# Nanobody variants against an Aliivibrio HPt domain-containing protein

The target is an HPt domain-containing protein from Aliivibrio.

Target sequence: MINIEMLDDMFGGDKEITQQLFELYLEENATTGDIILTQYESNDLSALFHTSHTLSGALGNLCEMDILPKIKEIEAAAKTENTPNKETIDTVIEGLNKIKEQMRNHLSS

Starting nanobody, numbered sequentially along the chain: QLQLVESGGGLVQAGGSMRLSCAASRNVELDNVGWHRQAPGKQRELVAKIRRGTTTYADSVKGRFTISRDNTKNTVYLQMNSLKVEDTAVYYCAAIDHLTVEAYWGQGTQVTVSS

Computed backbone of the complex, before any changes:
Amino acid sequence: MINIEMLDDMFGGDKEITQQLFELYLEENATTGDIILTQYESNDLSALFHTSHTLSGALGNLCEMDILPKIKEIEAAAKTENTPNKETIDTVIEGLNKIKEQMRNHLSS
Amino acid sequence: QLQLVESGGGLVQAGGSMRLSCAASRNVELDNVGWHRQAPGKQRELVAKIRRGTTTYADSVKGRFTISRDNTKNTVYLQMNSLKVEDTAVYYCAAIDHLTVEAYWGQGTQVTVSS
């Protein structure tokens, strides 16, 4: 989950910046969970590394703290040509769906 | 990784026009690029933003200000017309990288509108 209060504090309470961050993330990452699943199922570890690396950077900048360690596990495994655990993949995909819902709820409020 | 340099600010009389420029160190077509302003004693506020040709304006500047981008120069412009004393502020260029969602800020340029 995104720590929205921490994120707002980083930008001096400028809620407009937080909204722009969420809009950009949602445009870029609407289907990232599906992409990760496809890369995992096809054993495309090079693509999985690049996807998880980019996602890790974005969620880190968004003050995400719950699934970020699991994304980094995927990244580390793929970097060394190892298949990540399916449980870790499933946890990340579920977490990404919850993050999207959190952002969409924030933007509509 | 992204540097933003504002220019074009200064002193202008009410009713006048001014154009601000924000030069980026790389192409920003896919990023959120915008202008924010902070008047003395007030919170910083969004003035205008552009991404891939879609523009958004604060209600207080609609019809008077225009944001645009020249991708060949990696530059975003704010054309300010019909300026009012209440437009007096430091104007900041800001960009959000579309992949990393990291925010970058320029150092700001002063706009002073005299009556």
């Amino acid at each position: 989950m995104i720590n929205i209060e921490m994120l707002d504090d980083m930008f001096g309470g400028d809620k407009e910046i937080t909204q722009q961050l969420f809009e950009l993330y949602l445009e870029e990452n609407a289907t990232t969970g599906d992409i990760i699943l496809t890369q995992y199922e096809s054993n495309d570890l090079s693509a999985l590394f690049h996807t998880s690396h980019t996602l890790s950077g974005a969620l880190g900048n968004l003050c995400e703290m719950d699934i970020l360690p699991k994304i980094k596990e995927i990244e580390a495994a793929a970097k060394t040509e190892n298949t990540p655990n399916k449980e870790t993949i499933d946890t990340v995909i579920e977490g990404l769906n919850k993050i999207k819902e959190q952002m969409r709820n924030h933007l509509s409020s | 990784q992204l540097q933003l340099v504002e220019s074009g600010g200064g002193l202008v009389q009410a009713g006048g026009s001014m154009r601000l420029s924000c030069a980026a160190s790389r192409n920003v077509e896919l990023d959120n690029v915008g202008w924010h302003r902070q008047a003395p004693g007030k919170q910083r506020e969004l003035v205008a933003k552009i991404r891939r040709g879609t523009t958004t304006y604060a209600d207080s500047v609609k019809g008077r200000f225009t944001i645009s981008r020249d991708n060949t120069k990696n530059t975003v412009y704010l054309q300010m017309n019909s300026l009012k004393v209440e437009d007096t502020a430091v104007y900041y260029c800001a960009a959000i990288d579309h992949l990393t969602v990291e925010a970058y800020w320029g150092q700001g340029t002063q706009v002073t509108v005299s009556s």

All structures and binding effects described here are model predictions, and experiments might show something different.

## 1. D31N

The D31N variant is predicted to underperform the starting design, which remains the current lead. Asp31, in the binder's CDR1, has no consistent contact with the target, and with Asn in its place the complex cannot be modelled reliably. The substitution removes a negative charge while keeping nearly the same shape, but the contacts do not explain why that matters.

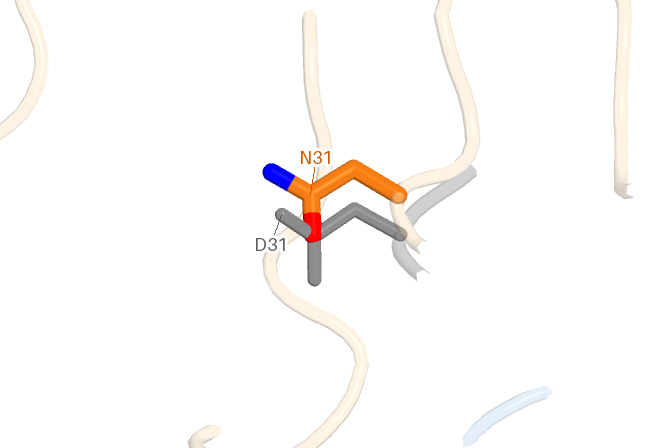
Close-up of D31N, with the old side chain gray and the new one orange; target residues, blue wherever they appear, are too distant to be drawn here. These views use one predicted model apiece and draw its polar contacts as dashes; some don't hold up in repeat predictions, and the text doesn't count them.

## 2. V101M

With V101M, the binder is predicted to bind the target far more tightly than the current lead does. Val101, in CDR3, rests against a hydrophobic patch formed by the target's helical residues Tyr25, Ala58 and Leu62. Met keeps these partners and also reaches target Leu24. Its longer, flexible side chain probably fills the patch more completely than the short, branched Val. V101M is carried forward.

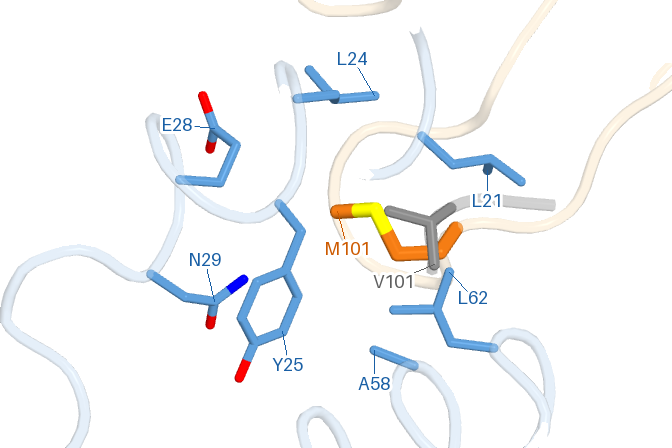
V101M among target residues Leu21, Leu24, Tyr25, Glu28, Asn29, Ala58 and Leu62.

## 3. I96M

The binder bearing I96M is expected to engage the target more tightly than the current lead. In CDR3, Ile96 lies against target Gln20, Leu21 and Leu24, whereas Met96 trades Leu24 for Ile17, further along the same helix face. Binder Glu102 also gains contact with target Asn61. Since binder Met101 already covers target Leu24, the trade may spread nonpolar contact more usefully. The current lead now carries I96M and V101M.

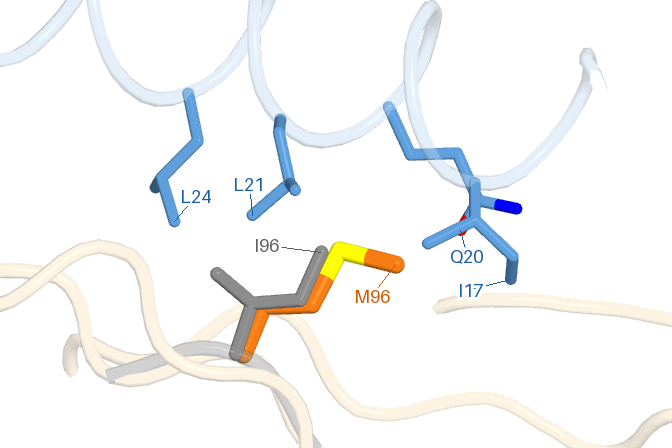
I96M beside target residues Ile17, Gln20, Leu21 and Leu24.

## 4. K49H

K49H, applied to the current lead, yields a far looser binder in the predictions. Lys49, in CDR2, runs alongside target Gln20 and forms a salt bridge with target Glu23. The His variant has no dependable modelled arrangement on the target, so its contacts are unknown. His is shorter and mostly uncharged at neutral pH, which makes loss of the salt bridge a plausible cause. Lys49 stays.

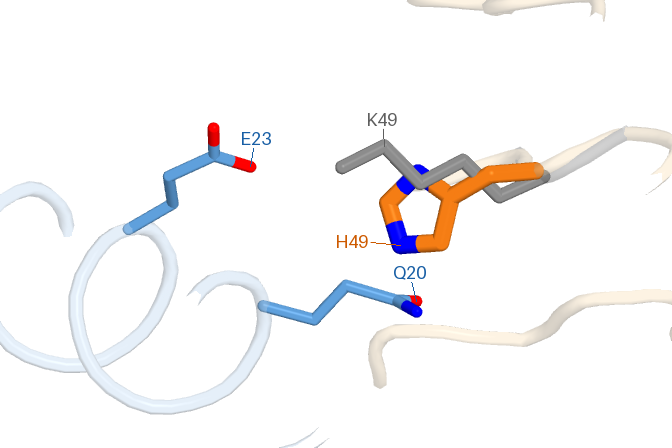
K49H laid onto the earlier design's pose, with target Gln20 and Glu23.

## 5. D97Y

The D97Y variant is computed to associate with the target less readily than the current lead. Asp97, in CDR3, only grazes target Leu24, and the much larger Tyr does no more. The contacts therefore offer no explanation, although an effect on the shape of the binder's loop is possible. Asp97 is retained.

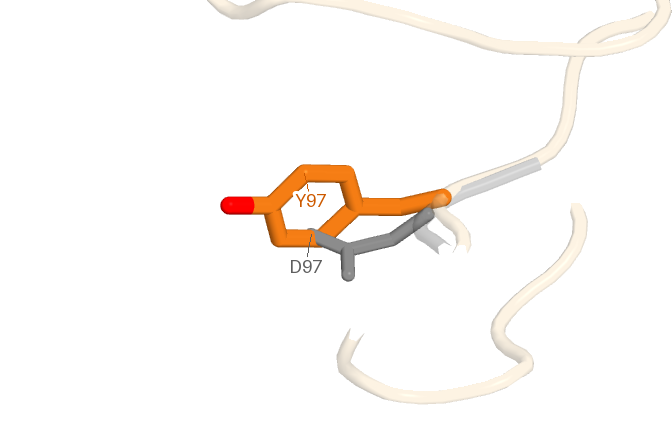
Close-up of D97Y, with no target residue near enough to be drawn.

## 6. M101V

M101V is predicted to leave the binder far less able to bind the target than the current lead. Back in this CDR3 position, Val touches target Tyr25, Ala58 and Leu62 and exchanges Leu24 for Leu21. Elsewhere, binder Arg51 stops packing against target Glu28, and the backbone hydrogen bond between framework Leu46 and target Glu16 gives way to simple packing. The result supports the idea that Met fits this patch better, and Met101 is kept.

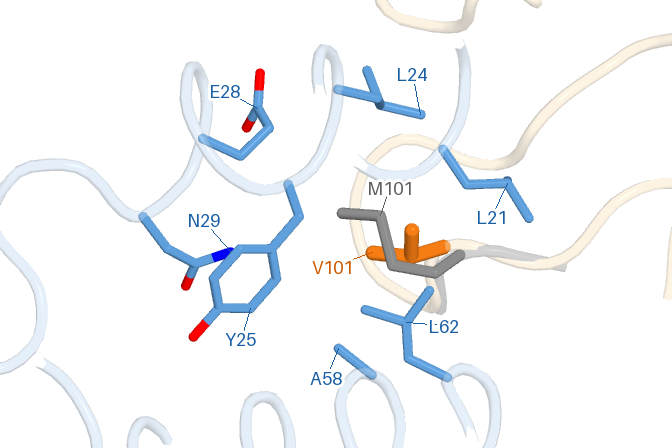
M101V with surrounding target residues, including Leu21, Leu24, Tyr25, Ala58 and Leu62.

## 7. R51Y

The R51Y substitution is modelled as underperforming the current lead by a wide margin. Arg51, in CDR2, lies across target Leu24, Glu27 and Glu28 and forms salt bridges with the glutamates. With Tyr there, no trustworthy placement of the binder emerges. An aromatic ring can offer packing surface but no positive charge, which this acidic stretch of helix probably requires. Arg51 stays.

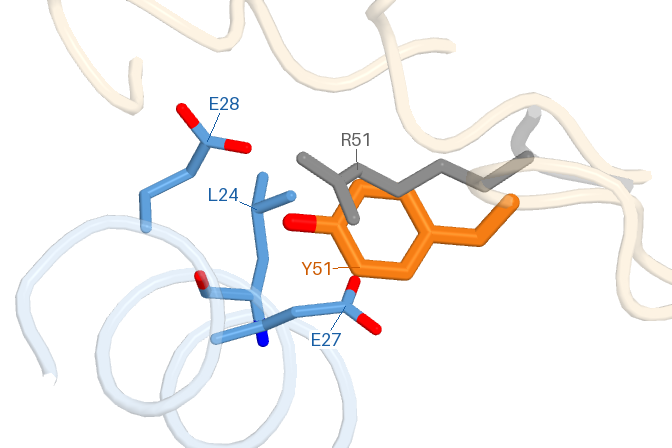
R51Y superimposed on the earlier design's pose, with target Leu24, Glu27 and Glu28.

## 8. M101L

With M101L, the modelled binder holds the target far less tightly than the current lead. Leu meets the same target residues as Met, namely Leu24, Tyr25, Ala58 and Leu62, while neighbouring binder Glu102 loses contact with target Asn61. These modest changes hardly account for so large a drop. One inference is that hydrophobicity alone is insufficient, and that a forked side chain sits less comfortably here than an unbranched one. Met101 remains.

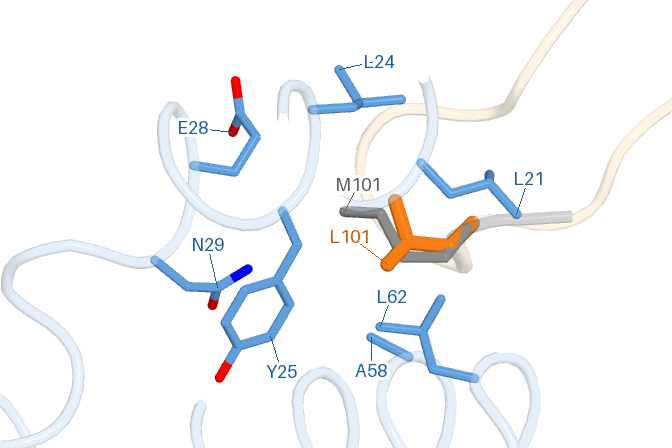
M101L in the target patch that includes Leu24, Tyr25, Ala58 and Leu62.

## 9. K49Q

The binder bearing K49Q is predicted to engage the target less tightly than the current lead does. Where the CDR2 Lys packs against target Gln20 and pairs with Glu23, the neutral Gln merely brushes them. The hydrogen bond from binder Asn32 to target Gln20 also disappears. Taken with K49H, this suggests that a polar side chain cannot stand in for the charge and reach of Lys49, which is retained.

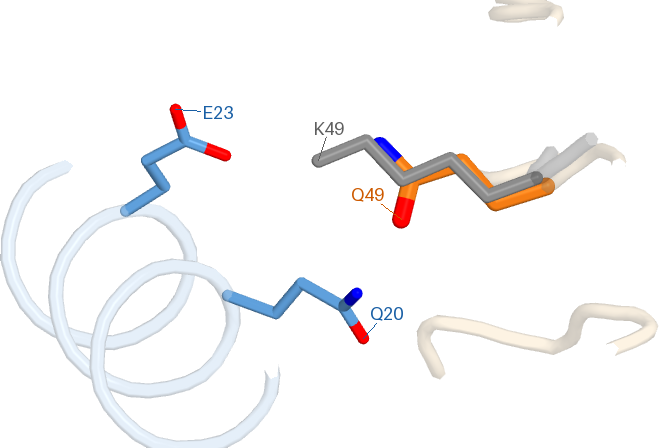
K49Q next to target residues Gln20 and Glu23.

## 10. R51M

Applying R51M yields what is computed to be a far looser binder than the current lead. The salt bridges from this CDR2 position to target Glu27 and Glu28 vanish, the binder settles differently, and Met51 ends up against target Leu21. Binder Asn32 also loses its hydrogen bond to target Gln20. Met preserves much of the length and flexibility of Arg, so the charged tip is probably what holds this loop in register. The substitution is set aside.

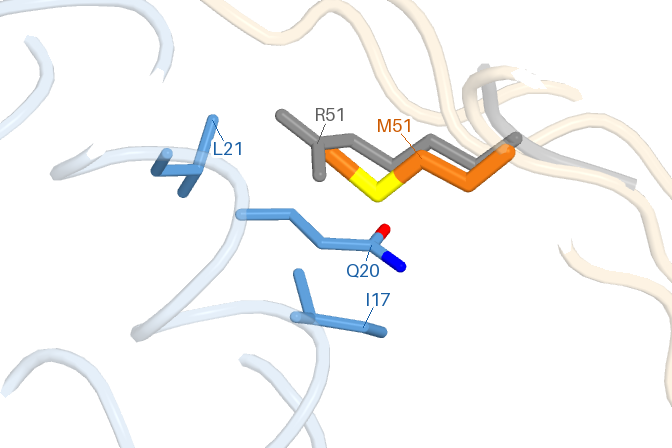
R51M with the old binder laid onto the new pose, near target Ile17, Gln20 and Leu21.

## 11. T100E

The T100E variant is expected to associate far less readily than the current lead. Thr100, in CDR3, makes a backbone hydrogen bond with target Asn61, whereas Glu100 finds no lasting partner. The binder moves on the target, losing the packing of its Leu46 against target Gln20 and of its Glu102 against target Asn61. A longer, negatively charged side chain may be hard to accommodate near an already acidic surface. Thr100 stays.

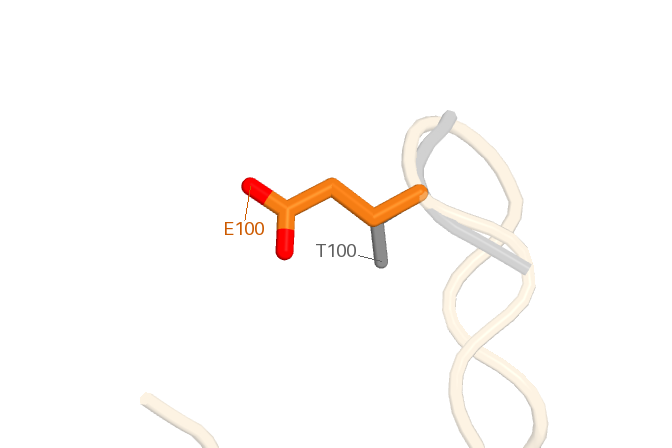
T100E with the old binder overlaid on the new pose and no target residue close enough to be drawn.

## 12. M96W

M96W is expected to leave the binder much less able to bind than the current lead. Met96 of CDR3 fits against target Ile17, Gln20 and Leu21, but the Trp variant cannot be positioned on the target with any certainty. Ile and Met can both be accommodated here, so the rigid, bulky indole probably exceeds the room available against the helix. Met96 is kept.

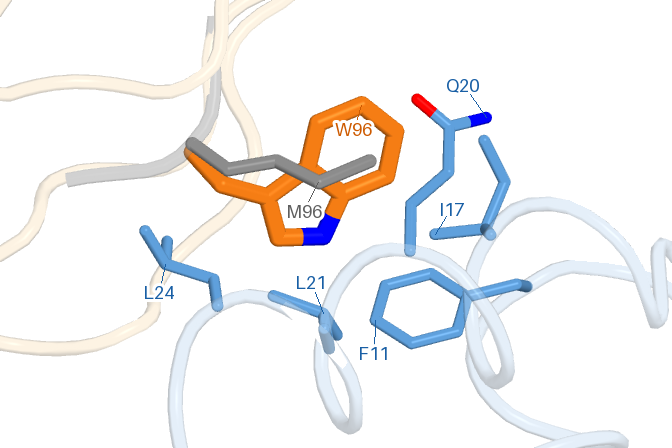
M96W laid onto the earlier design's pose, with target Phe11, Ile17, Gln20, Leu21 and Leu24.

## 13. A103V

The A103V variant is predicted to outperform the current lead. Ala103, in CDR3, only skims target Phe11 and Ile17, while Val packs properly against target Phe11 and Leu21. The added methyl groups plausibly fill a small hydrophobic gap. Binder Glu102 loses its contact with target Asn61, which suggests that this contact is dispensable. A103V joins I96M and V101M in the current lead.

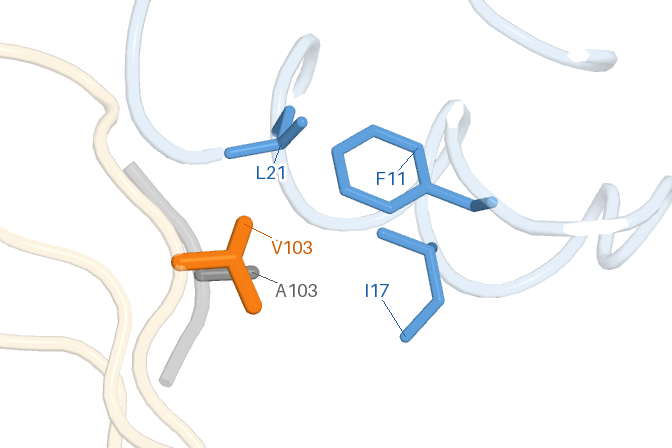
A103V beside target residues Phe11, Ile17 and Leu21.

## 14. V103W

With V103W, predicted binding is far weaker than that of the current lead. Trp keeps this CDR3 position in contact with target Phe11 but gives up Leu21, and a new contact between binder His98 and target Leu24 does not compensate. Across Ala, Val and Trp, the likeliest reading is a size optimum: Ala leaves the space underfilled, while Trp is too large to settle into it. Val103 remains.

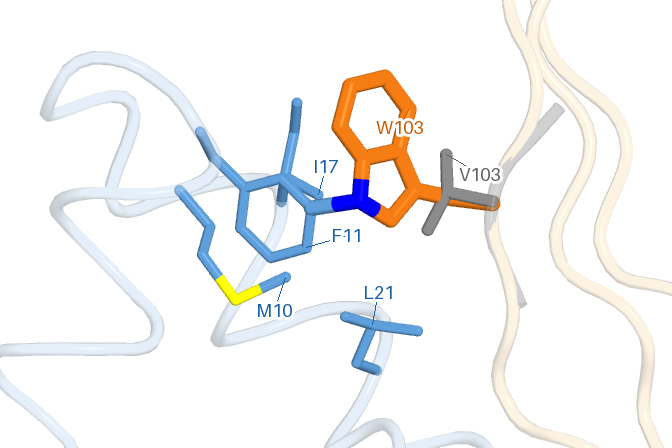
V103W among target residues Met10, Phe11, Ile17 and Leu21.

## 15. R51I

The binder bearing R51I is modelled as engaging the target far less tightly than the current lead. Ile cannot form the CDR2 salt bridges to target Glu27 and Glu28, and it makes only glancing contact with target Leu24. The binder is displaced, and its framework Leu46 no longer packs against target Gln20. Aromatic, flexible and branched replacements all fare poorly, pointing to the missing positive charge as their shared weakness. Arg51 is retained.

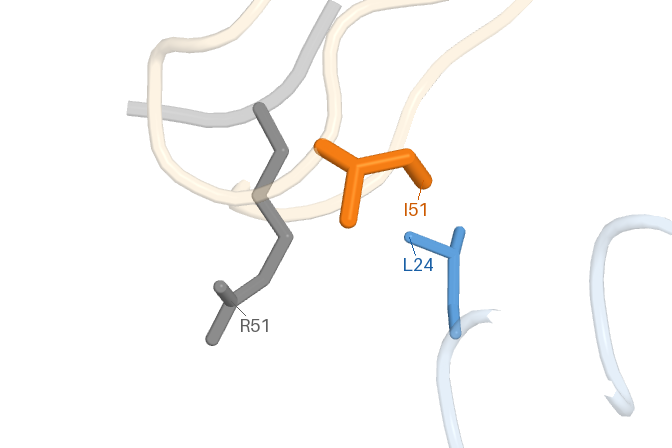
R51I with the old binder laid onto the new pose, beside target Leu24.

## 16. T100P

T100P, applied to the current lead, is predicted to yield a far looser binder. The backbone hydrogen bond from this CDR3 position to target Asn61 survives, and binder Met101 even gains contact with target Glu28, so the contacts do not explain the loss. Pro restricts backbone geometry and removes both an amide hydrogen and the Thr hydroxyl, any of which might unsettle the loop. Thr100 is kept.

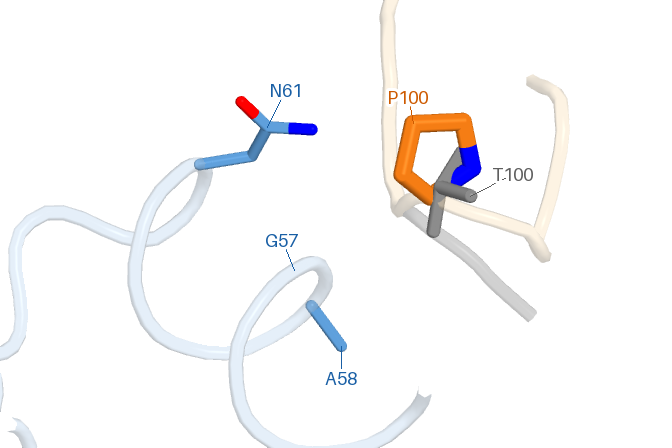
T100P near target residues Gly57, Ala58 and Asn61.

## 17. M101I

The M101I variant is computed to associate less readily than the current lead. Ile retains the CDR3 contacts with target Leu24, Tyr25, Ala58 and Leu62 and adds Leu21. Touching more of the target evidently need not mean fitting it better. As with Leu and Val, branching may keep the side chain from following the contour of the patch. Met101 stays.

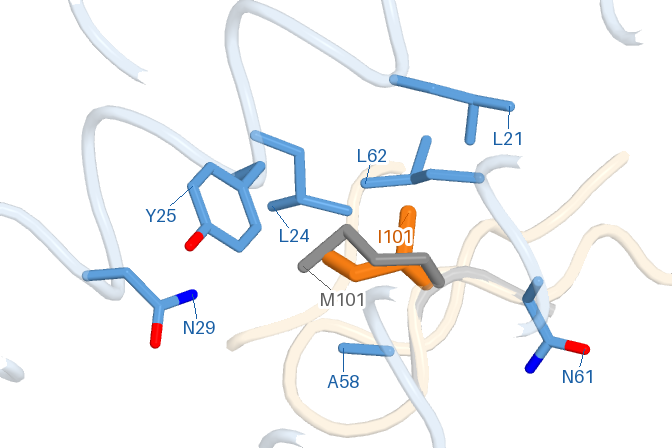
M101I with nearby target residues, including Leu21, Leu24, Tyr25, Ala58 and Leu62.

## 18. M101V

M101V, this time alongside binder Val103, is predicted to leave the binder less able to bind than the current lead. Val touches target Leu24, Ala58 and Leu62 but loses Tyr25. The penalty is smaller than in variant 6, where target Leu24 is the partner lost. In both settings, Val seems too short to span everything Met covers, and the substitution is not carried forward.

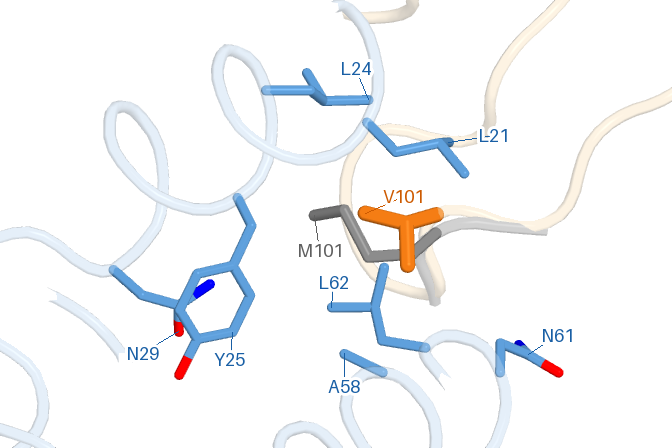
M101V amid target residues including Leu24, Tyr25, Ala58, Asn61 and Leu62.

## The final design

The best design overall is variant 13, which combines I96M, V101M and A103V, all in CDR3. It is predicted to bind far better than the starting design, and its interface is modelled with confidence.

Final sequence: QLQLVESGGGLVQAGGSMRLSCAASRNVELDNVGWHRQAPGKQRELVAKIRRGTTTYADSVKGRFTISRDNTKNTVYLQMNSLKVEDTAVYYCAAMDHLTMEVYWGQGTQVTVSS

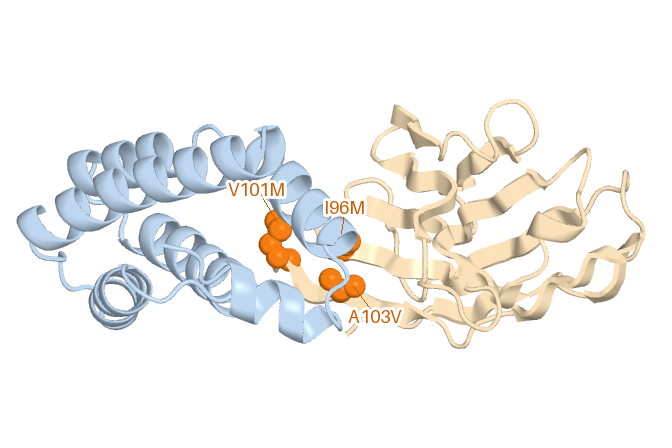
The whole final complex, with the target pale blue, the binder pale orange and the side chains that differ from the start shown as orange spheres.

## What this target wants from a binder

The predictions favor closely fitted nonpolar side chains in CDR3. At binder position 101, unbranched Met is preferred to Val, Leu and Ile for covering target Leu24, Tyr25, Ala58 and Leu62. Met also suits position 96, against target Ile17, Gln20 and Leu21, while position 103 favors the modest bulk of Val beside target Phe11 and Leu21.

In CDR2, the predictions favor long, positively charged side chains, with Lys49 facing target Glu23 and Arg51 facing target Glu27 and Glu28. The final model also has salt bridges from binder Arg44 to target Asp14 and from binder Arg52 to target Glu28, though no variant tests them.

The changes to avoid, on these predictions, are loss of charge at binder positions 49 or 51, Trp at 96 or 103, and Glu or Pro in place of Thr100. Binder Asp31 and Asp97 also fare better than the replacements tried, so a residue with little target contact should not be assumed free to change.